# Nanobody swaps against an Aspergillus cyanovirin-N domain-containing protein

Target, a cyanovirin-N domain-containing protein from Aspergillus: MSDSVGHRIKDDRLEGKSTLHYKGLKNDKTWTADQTLNLDKYFGDSDGYFVTPSHGYAEKAKDAEEIREYVDEKRPDEPKLRAHLLRNNGEYRYQGVVLDDYFDVDDDGKLQYL

Starting nanobody binder, numbered sequentially: QVQLQESGGGLVQAGGSLRLSCAASGTISRIKIMGWYRQAPGKEREFVATILEPGDANYADSVKGRFTISRDNAKNTVYLQMNSLKPEDTAVYYCAVLVRNGGLHEYWGQGTQVTVSS

Folding the sequences together gives this model.
Amino acid sequence: MSDSVGHRIKDDRLEGKSTLHYKGLKNDKTWTADQTLNLDKYFGDSDGYFVTPSHGYAEKAKDAEEIREYVDEKRPDEPKLRAHLLRNNGEYRYQGVVLDDYFDVDDDGKLQYL
Amino acid sequence: QVQLQESGGGLVQAGGSLRLSCAASGTISRIKIMGWYRQAPGKEREFVATILEPGDANYADSVKGRFTISRDNAKNTVYLQMNSLKPEDTAVYYCAVLVRNGGLHEYWGQGTQVTVSS
């Protein structure tokens, strides 16, 4: 059944390093207008790993993107935040978080942090 | 409908350990959050620990370093390992889950008594 974030948002794209644009599927099966979520409010960087609950990853990131990736049979096409995150030693680590692991789409089609 | 079955409570001496378990059954698509709360006599129910699907855990300050929450997503089961127990941990412990079944629904267990004697 299509209840994951990947099934309930569309036209998702990242502006800059942290502003996710998306349309959400409401419980009445209509789509919202374009909405935004500031991902920088929910994730930080600890030695090149995304950490949550936290904030401020964007200033330590490069090549941040939102891409759709396979996760498992029930989640074959899920939005994932990817970035190279600055480590304590000055190197970068390529990391990602699956949005469905940390957010839900509410009845009004709005992403809510868990 | 989702049913929660708690187990593992009981009487233990201070300094001892207990492991609580809670299995969720019924019509379940995905459990987004599993957690433990507690209520001592005459007090409000308070947060103990929660754990998300990928394993990210949060704890109340009063239990950090002594309690560990974990979950087995294949069995829809959450555990609370309670070490270095103190008399002030005495309470009814409740399992709670947030389930995605077409909507986001909250379910609670019946509670299990934990009593820590001096």

All structures and binding changes described here were computational predictions, not experimental observations.

## L104K

Binder L104, in CDR3, rested against target D104. Swapped into the starting design, the first parent sequence, L104K severely impaired predicted binding. The mutant could not be placed reliably, so no contacts explained why lysine fared badly beside an aspartate.

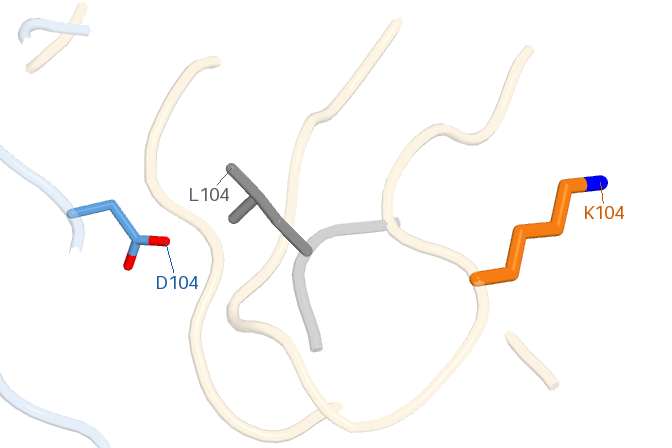
L104K overlaid on the parent pose by target D104, with the old side chain gray, the new orange and the target blue. Each close-up shows one of several predicted models, with close polar atoms joined by dashes; some don't hold up in repeat predictions, and the text doesn't count them.

## P54V

Binder P54, in CDR2, lay against target helix residues D101 and Y102. Within the binder, P54V increased predicted affinity and was carried forward. Valine kept both partners, while binder R30 gained a salt bridge to target D3 and binder K32 settled against target D104. Replacing the rigid proline may have let the loops seat better.

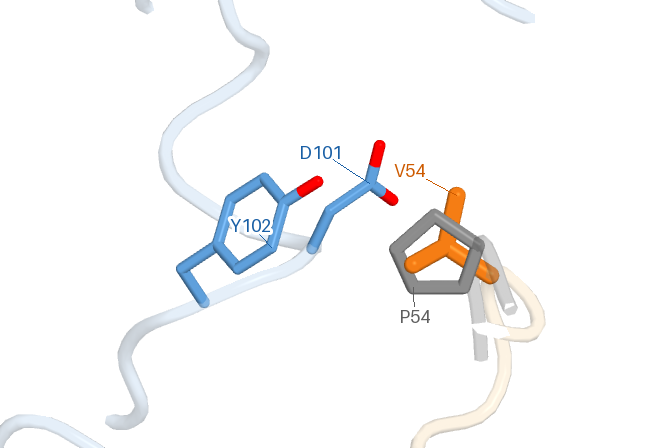
P54V beside target D101 and Y102.

## I33R + G103S

Binder I33, in CDR1, leaned on target L114, and binder G103, in CDR3, grazed target D107. Once both swaps were made, the binder was predicted to grip far more tightly, and both entered the parent sequence. R33 only brushed target L114, as S103 did target N27, while binder R100 gained packing against target R8. These modest changes did not explain the gain or show which swap caused it.

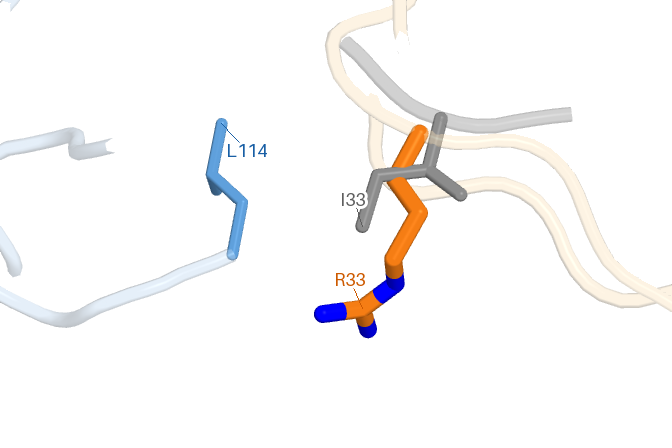
I33R beside target L114.

## R30M + D56N

Binder R30, in CDR1, formed a salt bridge with target D100 and hydrogen-bonded to the target D3 backbone, near the target's like-charged R75. Binder D56, in CDR2, packed against and hydrogen-bonded to target Y102. Swapped into the parent sequence, the pair greatly impaired modelled binding. M30 found no lasting partner, and N56 traded target Y102 for the target T52 backbone. Either loss could have been responsible.

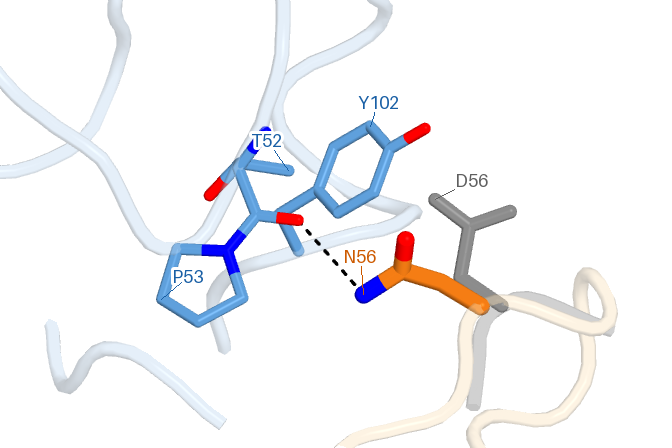
D56N among target T52, P53 and Y102.

## K32E + R100T

Binder K32, in CDR1, formed salt bridges with target D100 and D104, hydrogen-bonded to the target backbone at D100 and F103, and touched target L114. Binder R100, in CDR3, paired with target D104 and contacted target D3, R8 and V105. Together, the swaps sharply decreased predicted affinity, leaving no dependable pose. Removing two positive charges and adding a negative one probably made a poor match for this acidic patch.

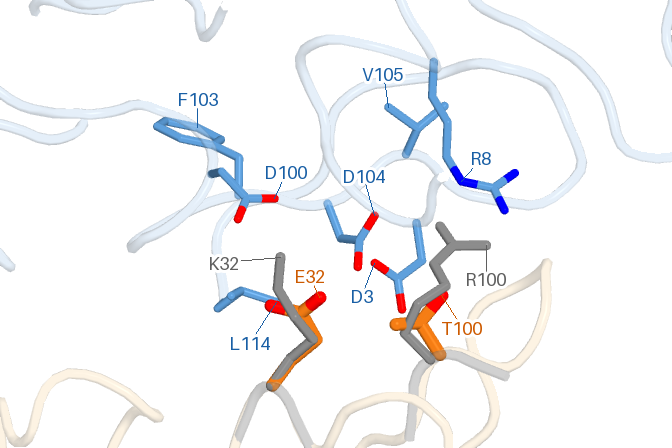
K32E + R100T overlaid on the parent pose near target D3, R8, D100 and D104.

## K32R

Binder K32 linked target D100 and D104 while contacting target F103 and L114. Once K32R was made, the binder was expected to hold more tightly, and the swap was kept. Arginine retained lysine's contacts, while binder R33 closed onto target L114 and binder S103 hydrogen-bonded to target D107. Its broad guanidinium group plausibly spanned the two aspartates better.

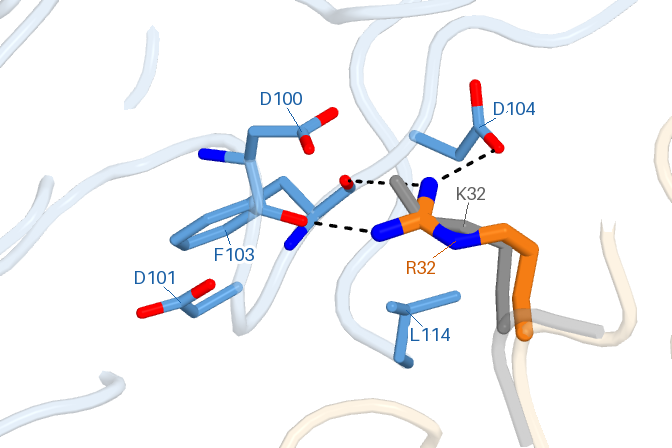
K32R among target D100, F103, D104 and L114.

## L104V

Binder L104 touched target D104, and its backbone hydrogen-bonded to target D107. Placed in the parent sequence, L104V left predicted binding essentially unaltered and was not kept. Valine only skimmed target D104, V105 and D107, suggesting that leucine's close packing was dispensable, although lysine had not been tolerated.

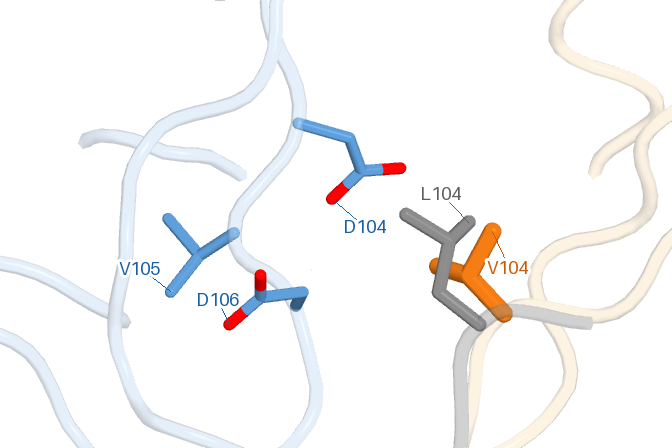
L104V beside target D104, V105 and D106.

## L52G + D56R

Binder L52, in CDR2, nestled against target Y102 and L114, and binder D56 hydrogen-bonded to that tyrosine. Within the binder, the two swaps greatly decreased computed affinity. G52 lost steady contact, while R56 reached target T52, P53, Y102, Y113 and L114. Those additions apparently could not replace leucine's hydrophobic packing, though the swaps were not separated.

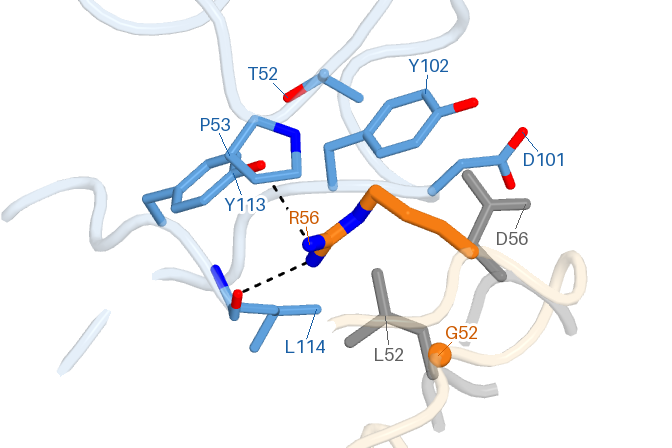
L52G + D56R among target T52, P53, Y102, Y113 and L114.

## L52V

Binder L52 spanned target Y102 and L114. With L52V made, the modelled grip was looser than that of the parent sequence. Valine reached only target L114, and binder S29 and S103 lost their hydrogen bonds to target D3 and D107. The shorter side chain probably could not cover the whole hydrophobic patch.

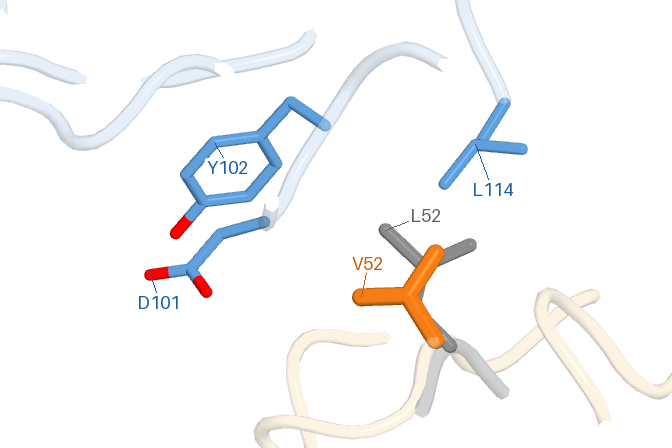
L52V beside target D101, Y102 and L114.

## R33P

Binder R33 lay against target L114. Swapped into the parent sequence, R33P badly impaired predicted binding, and no reliable pose emerged. Proline restricts the backbone and lacks an amide hydrogen, so it may have distorted CDR1 next to binder R32.

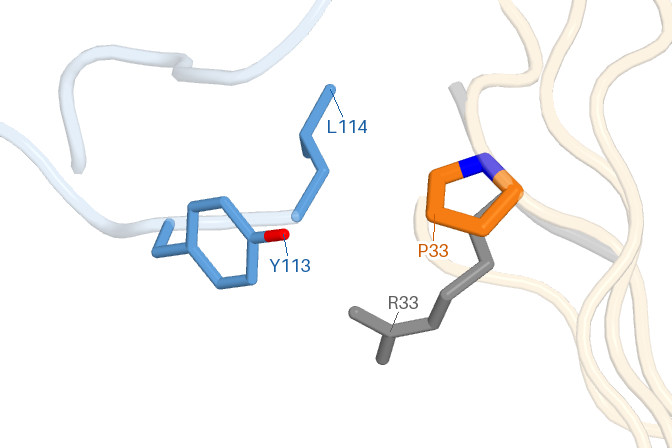
R33P overlaid on the parent pose by target Y113 and L114.

## R30N + G102Y

Binder R30 touched target D3 and paired with target D100, while the backbone of binder G102, in CDR3, hydrogen-bonded to target R8. The two swaps decreased the binder's predicted affinity. The pose shifted, with N30 making no steady contact and the new tyrosine engaging target D3, R8, N27 and K29. Binder R100 gained salt bridges to target D3 and D100, but lost CDR1 contacts may have outweighed these gains.

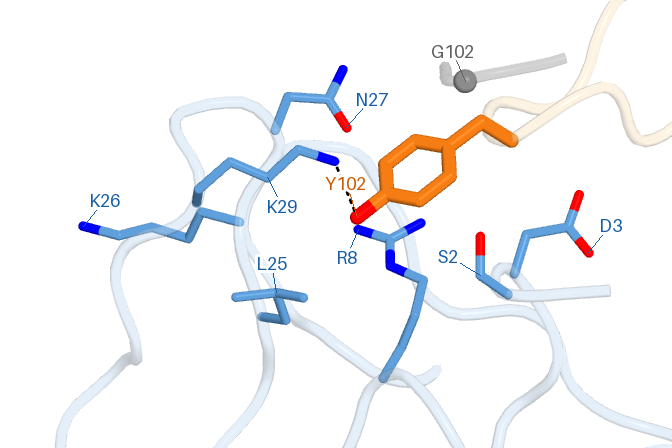
G102Y among target D3, R8, N27 and K29.

## R32V

Binder R32 held target D100, F103, D104 and L114. Once R32V was made, the binder was predicted to grip far more loosely. Valine kept only the packing against target L114. As it could form neither the salt bridges nor the side-chain hydrogen bonds, those polar interactions likely accounted for much of arginine's value.

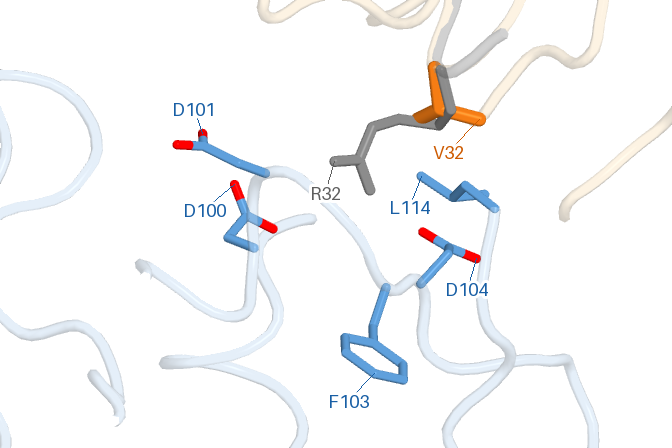
R32V among target D100, F103, D104 and L114.

## V54P

Binder V54 sat against target D101 and Y102. Returned to the parent sequence, proline impaired modelled binding. It touched only target D101, and binder R32, R33 and S103 each lost a contact. This supported the idea that position 54 influenced how the other loops seated.

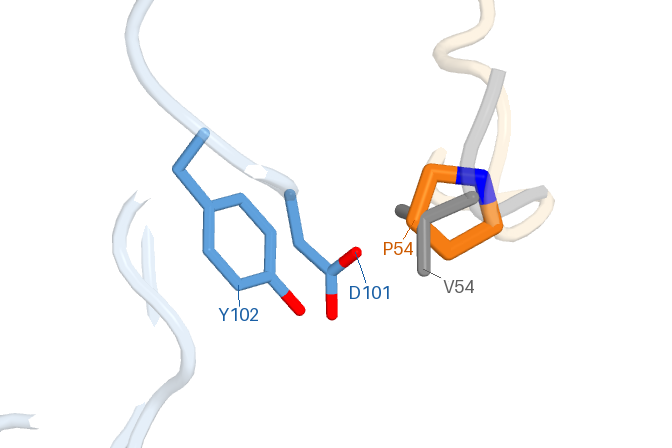
V54P beside target D101 and Y102.

## D56R + S103G

Binder D56 and S103 hydrogen-bonded to target Y102 and D107, respectively. Within the binder, the pair did not appreciably alter predicted affinity, and the parent sequence stood. R56 hydrogen-bonded to target T52 and Y113 and touched target P53, while G103 grazed target N27 and D107. Unless the swaps offset each other, both positions were tolerant, pointing to L52G as the likelier problem in L52G + D56R.

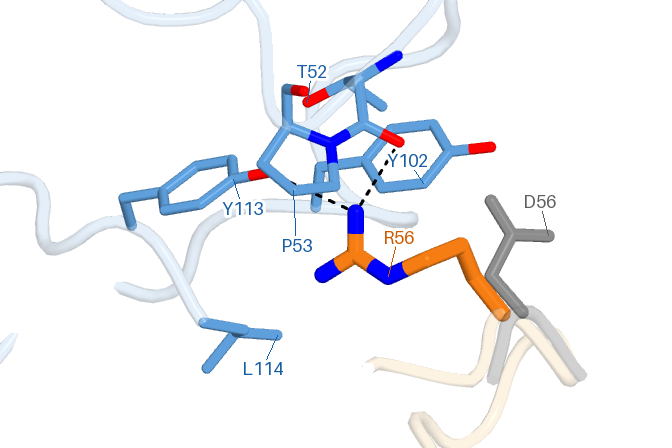
D56R among target T52, P53, Y102 and Y113.

## L98W

Binder L98, in CDR3, made only glancing contact with target L114. With L98W in place, the binder was expected to hold more loosely. Tryptophan found no stable partner, and binder R100 lost its packing against target R8. The bulky ring may have disturbed CDR3.

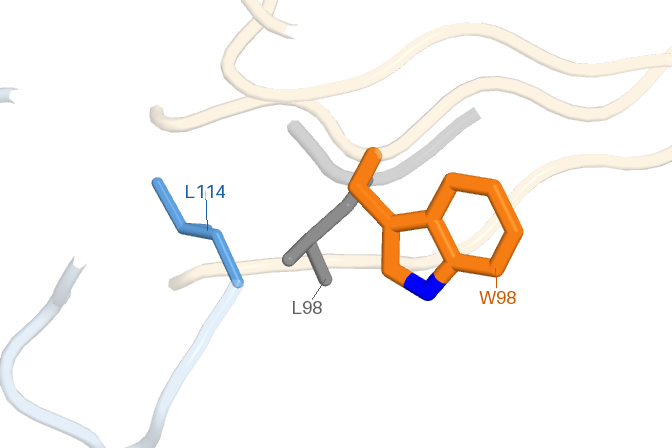
L98W near target L114.

## L52D

Binder L52 covered target Y102 and L114. Swapped into the parent sequence, L52D severely impaired computed binding. The mutant had no trustworthy pose, but burying a carboxylate against hydrophobic residues on an already acidic surface was probably costly.

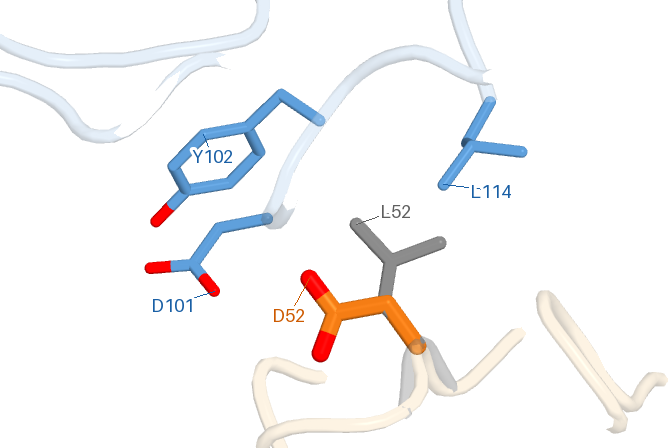
L52D overlaid on the parent pose by target D101, Y102 and L114.

## V54Y

Binder V54 contacted target D101 and Y102. Within the binder, V54Y decreased predicted affinity. The new ring kept target D101 and hydrogen-bonded to target R75, but missed target Y102. A compact side chain seemed to fit this helix better.

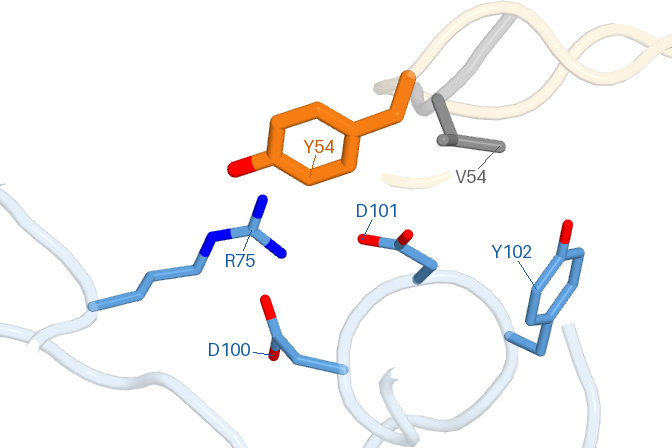
V54Y among target R75, D101 and Y102.

## R30H + G102E

Binder R30 contacted target D3 and D100, and the binder G102 backbone bonded to target R8. Once both swaps were made, the predicted grip was about as tight as before, and neither was kept. H30 packed against and hydrogen-bonded to target D3, E102 preserved the backbone bond, and binder S103 gained a hydrogen bond to target N27. These contacts may have offset the lost salt bridge.

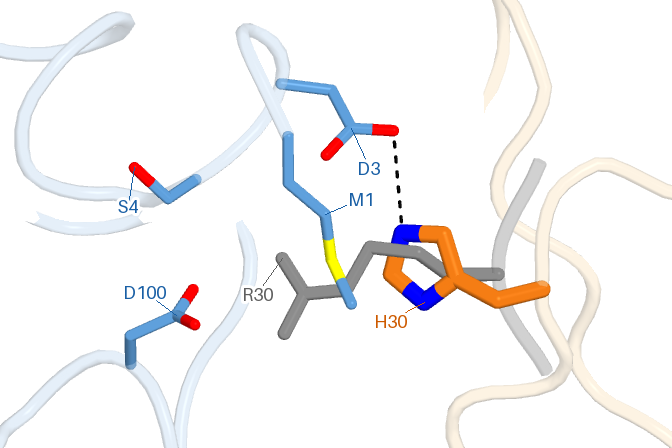
R30H among target M1, D3, S4 and D100.

## R30E

Binder R30 lay against target D3 and paired with target D100. Introduced into the parent sequence, R30E impaired predicted binding. Glutamate touched only target M1, and binder S29, R32 and R33 each lost a contact. Repulsion from the two aspartates probably unsettled CDR1.

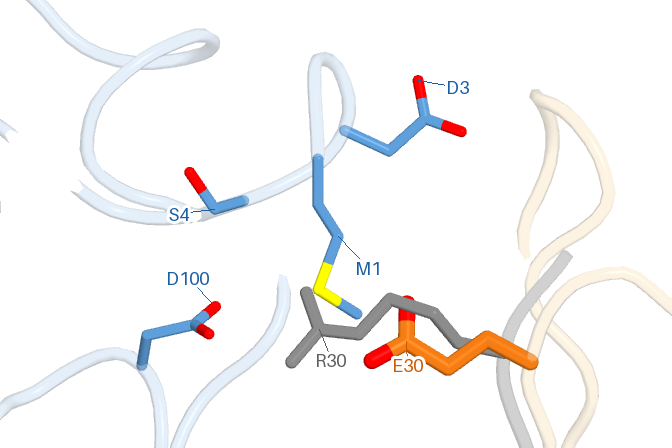
R30E among target M1, D3, S4 and D100.

## K32R + I33R + P54V + G103S

The best design carried these four swaps. It had a confidently modelled interface and was predicted to bind far better than the starting nanobody.

Final sequence: QVQLQESGGGLVQAGGSLRLSCAASGTISRIRRMGWYRQAPGKEREFVATILEVGDANYADSVKGRFTISRDNAKNTVYLQMNSLKPEDTAVYYCAVLVRNGSLHEYWGQGTQVTVSS

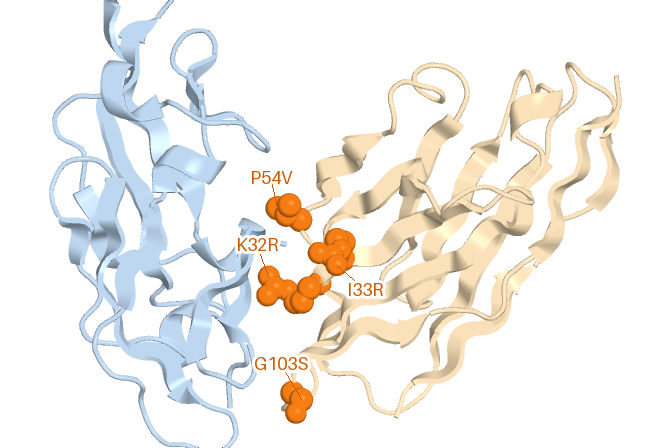
The final complex, with the target pale blue, the binder pale orange and the changed side chains as orange spheres.

## What the target wanted

The predictions favored positive charge facing the target's acidic patch. Binder position 32 did best with arginine spanning target D100 and D104, ahead of lysine and far ahead of valine. Binder R100 also paired with target D104, though it was never changed alone. At binder position 30, arginine suited target D3 and D100, and histidine was tolerated alongside G102E.

Beside those charges, the predictions favored well-fitted hydrophobic side chains: leucine at binder position 52 to cover target Y102 and L114, and valine at 54 against target D101 and Y102. Binder R33 and S103 helped as a pair, with their separate contributions unresolved. Binder position 104 accepted valine, and 56 accepted arginine alongside S103G.

The changes to avoid in the binder were acidic residues at 30, 52 and probably 32, a shorter side chain at 52, proline at 33 or 54, large aromatics at 54 or 98, and lysine at 104. Extra contacts elsewhere did not improve predicted binding when the central salt bridges or hydrophobic packing were lost.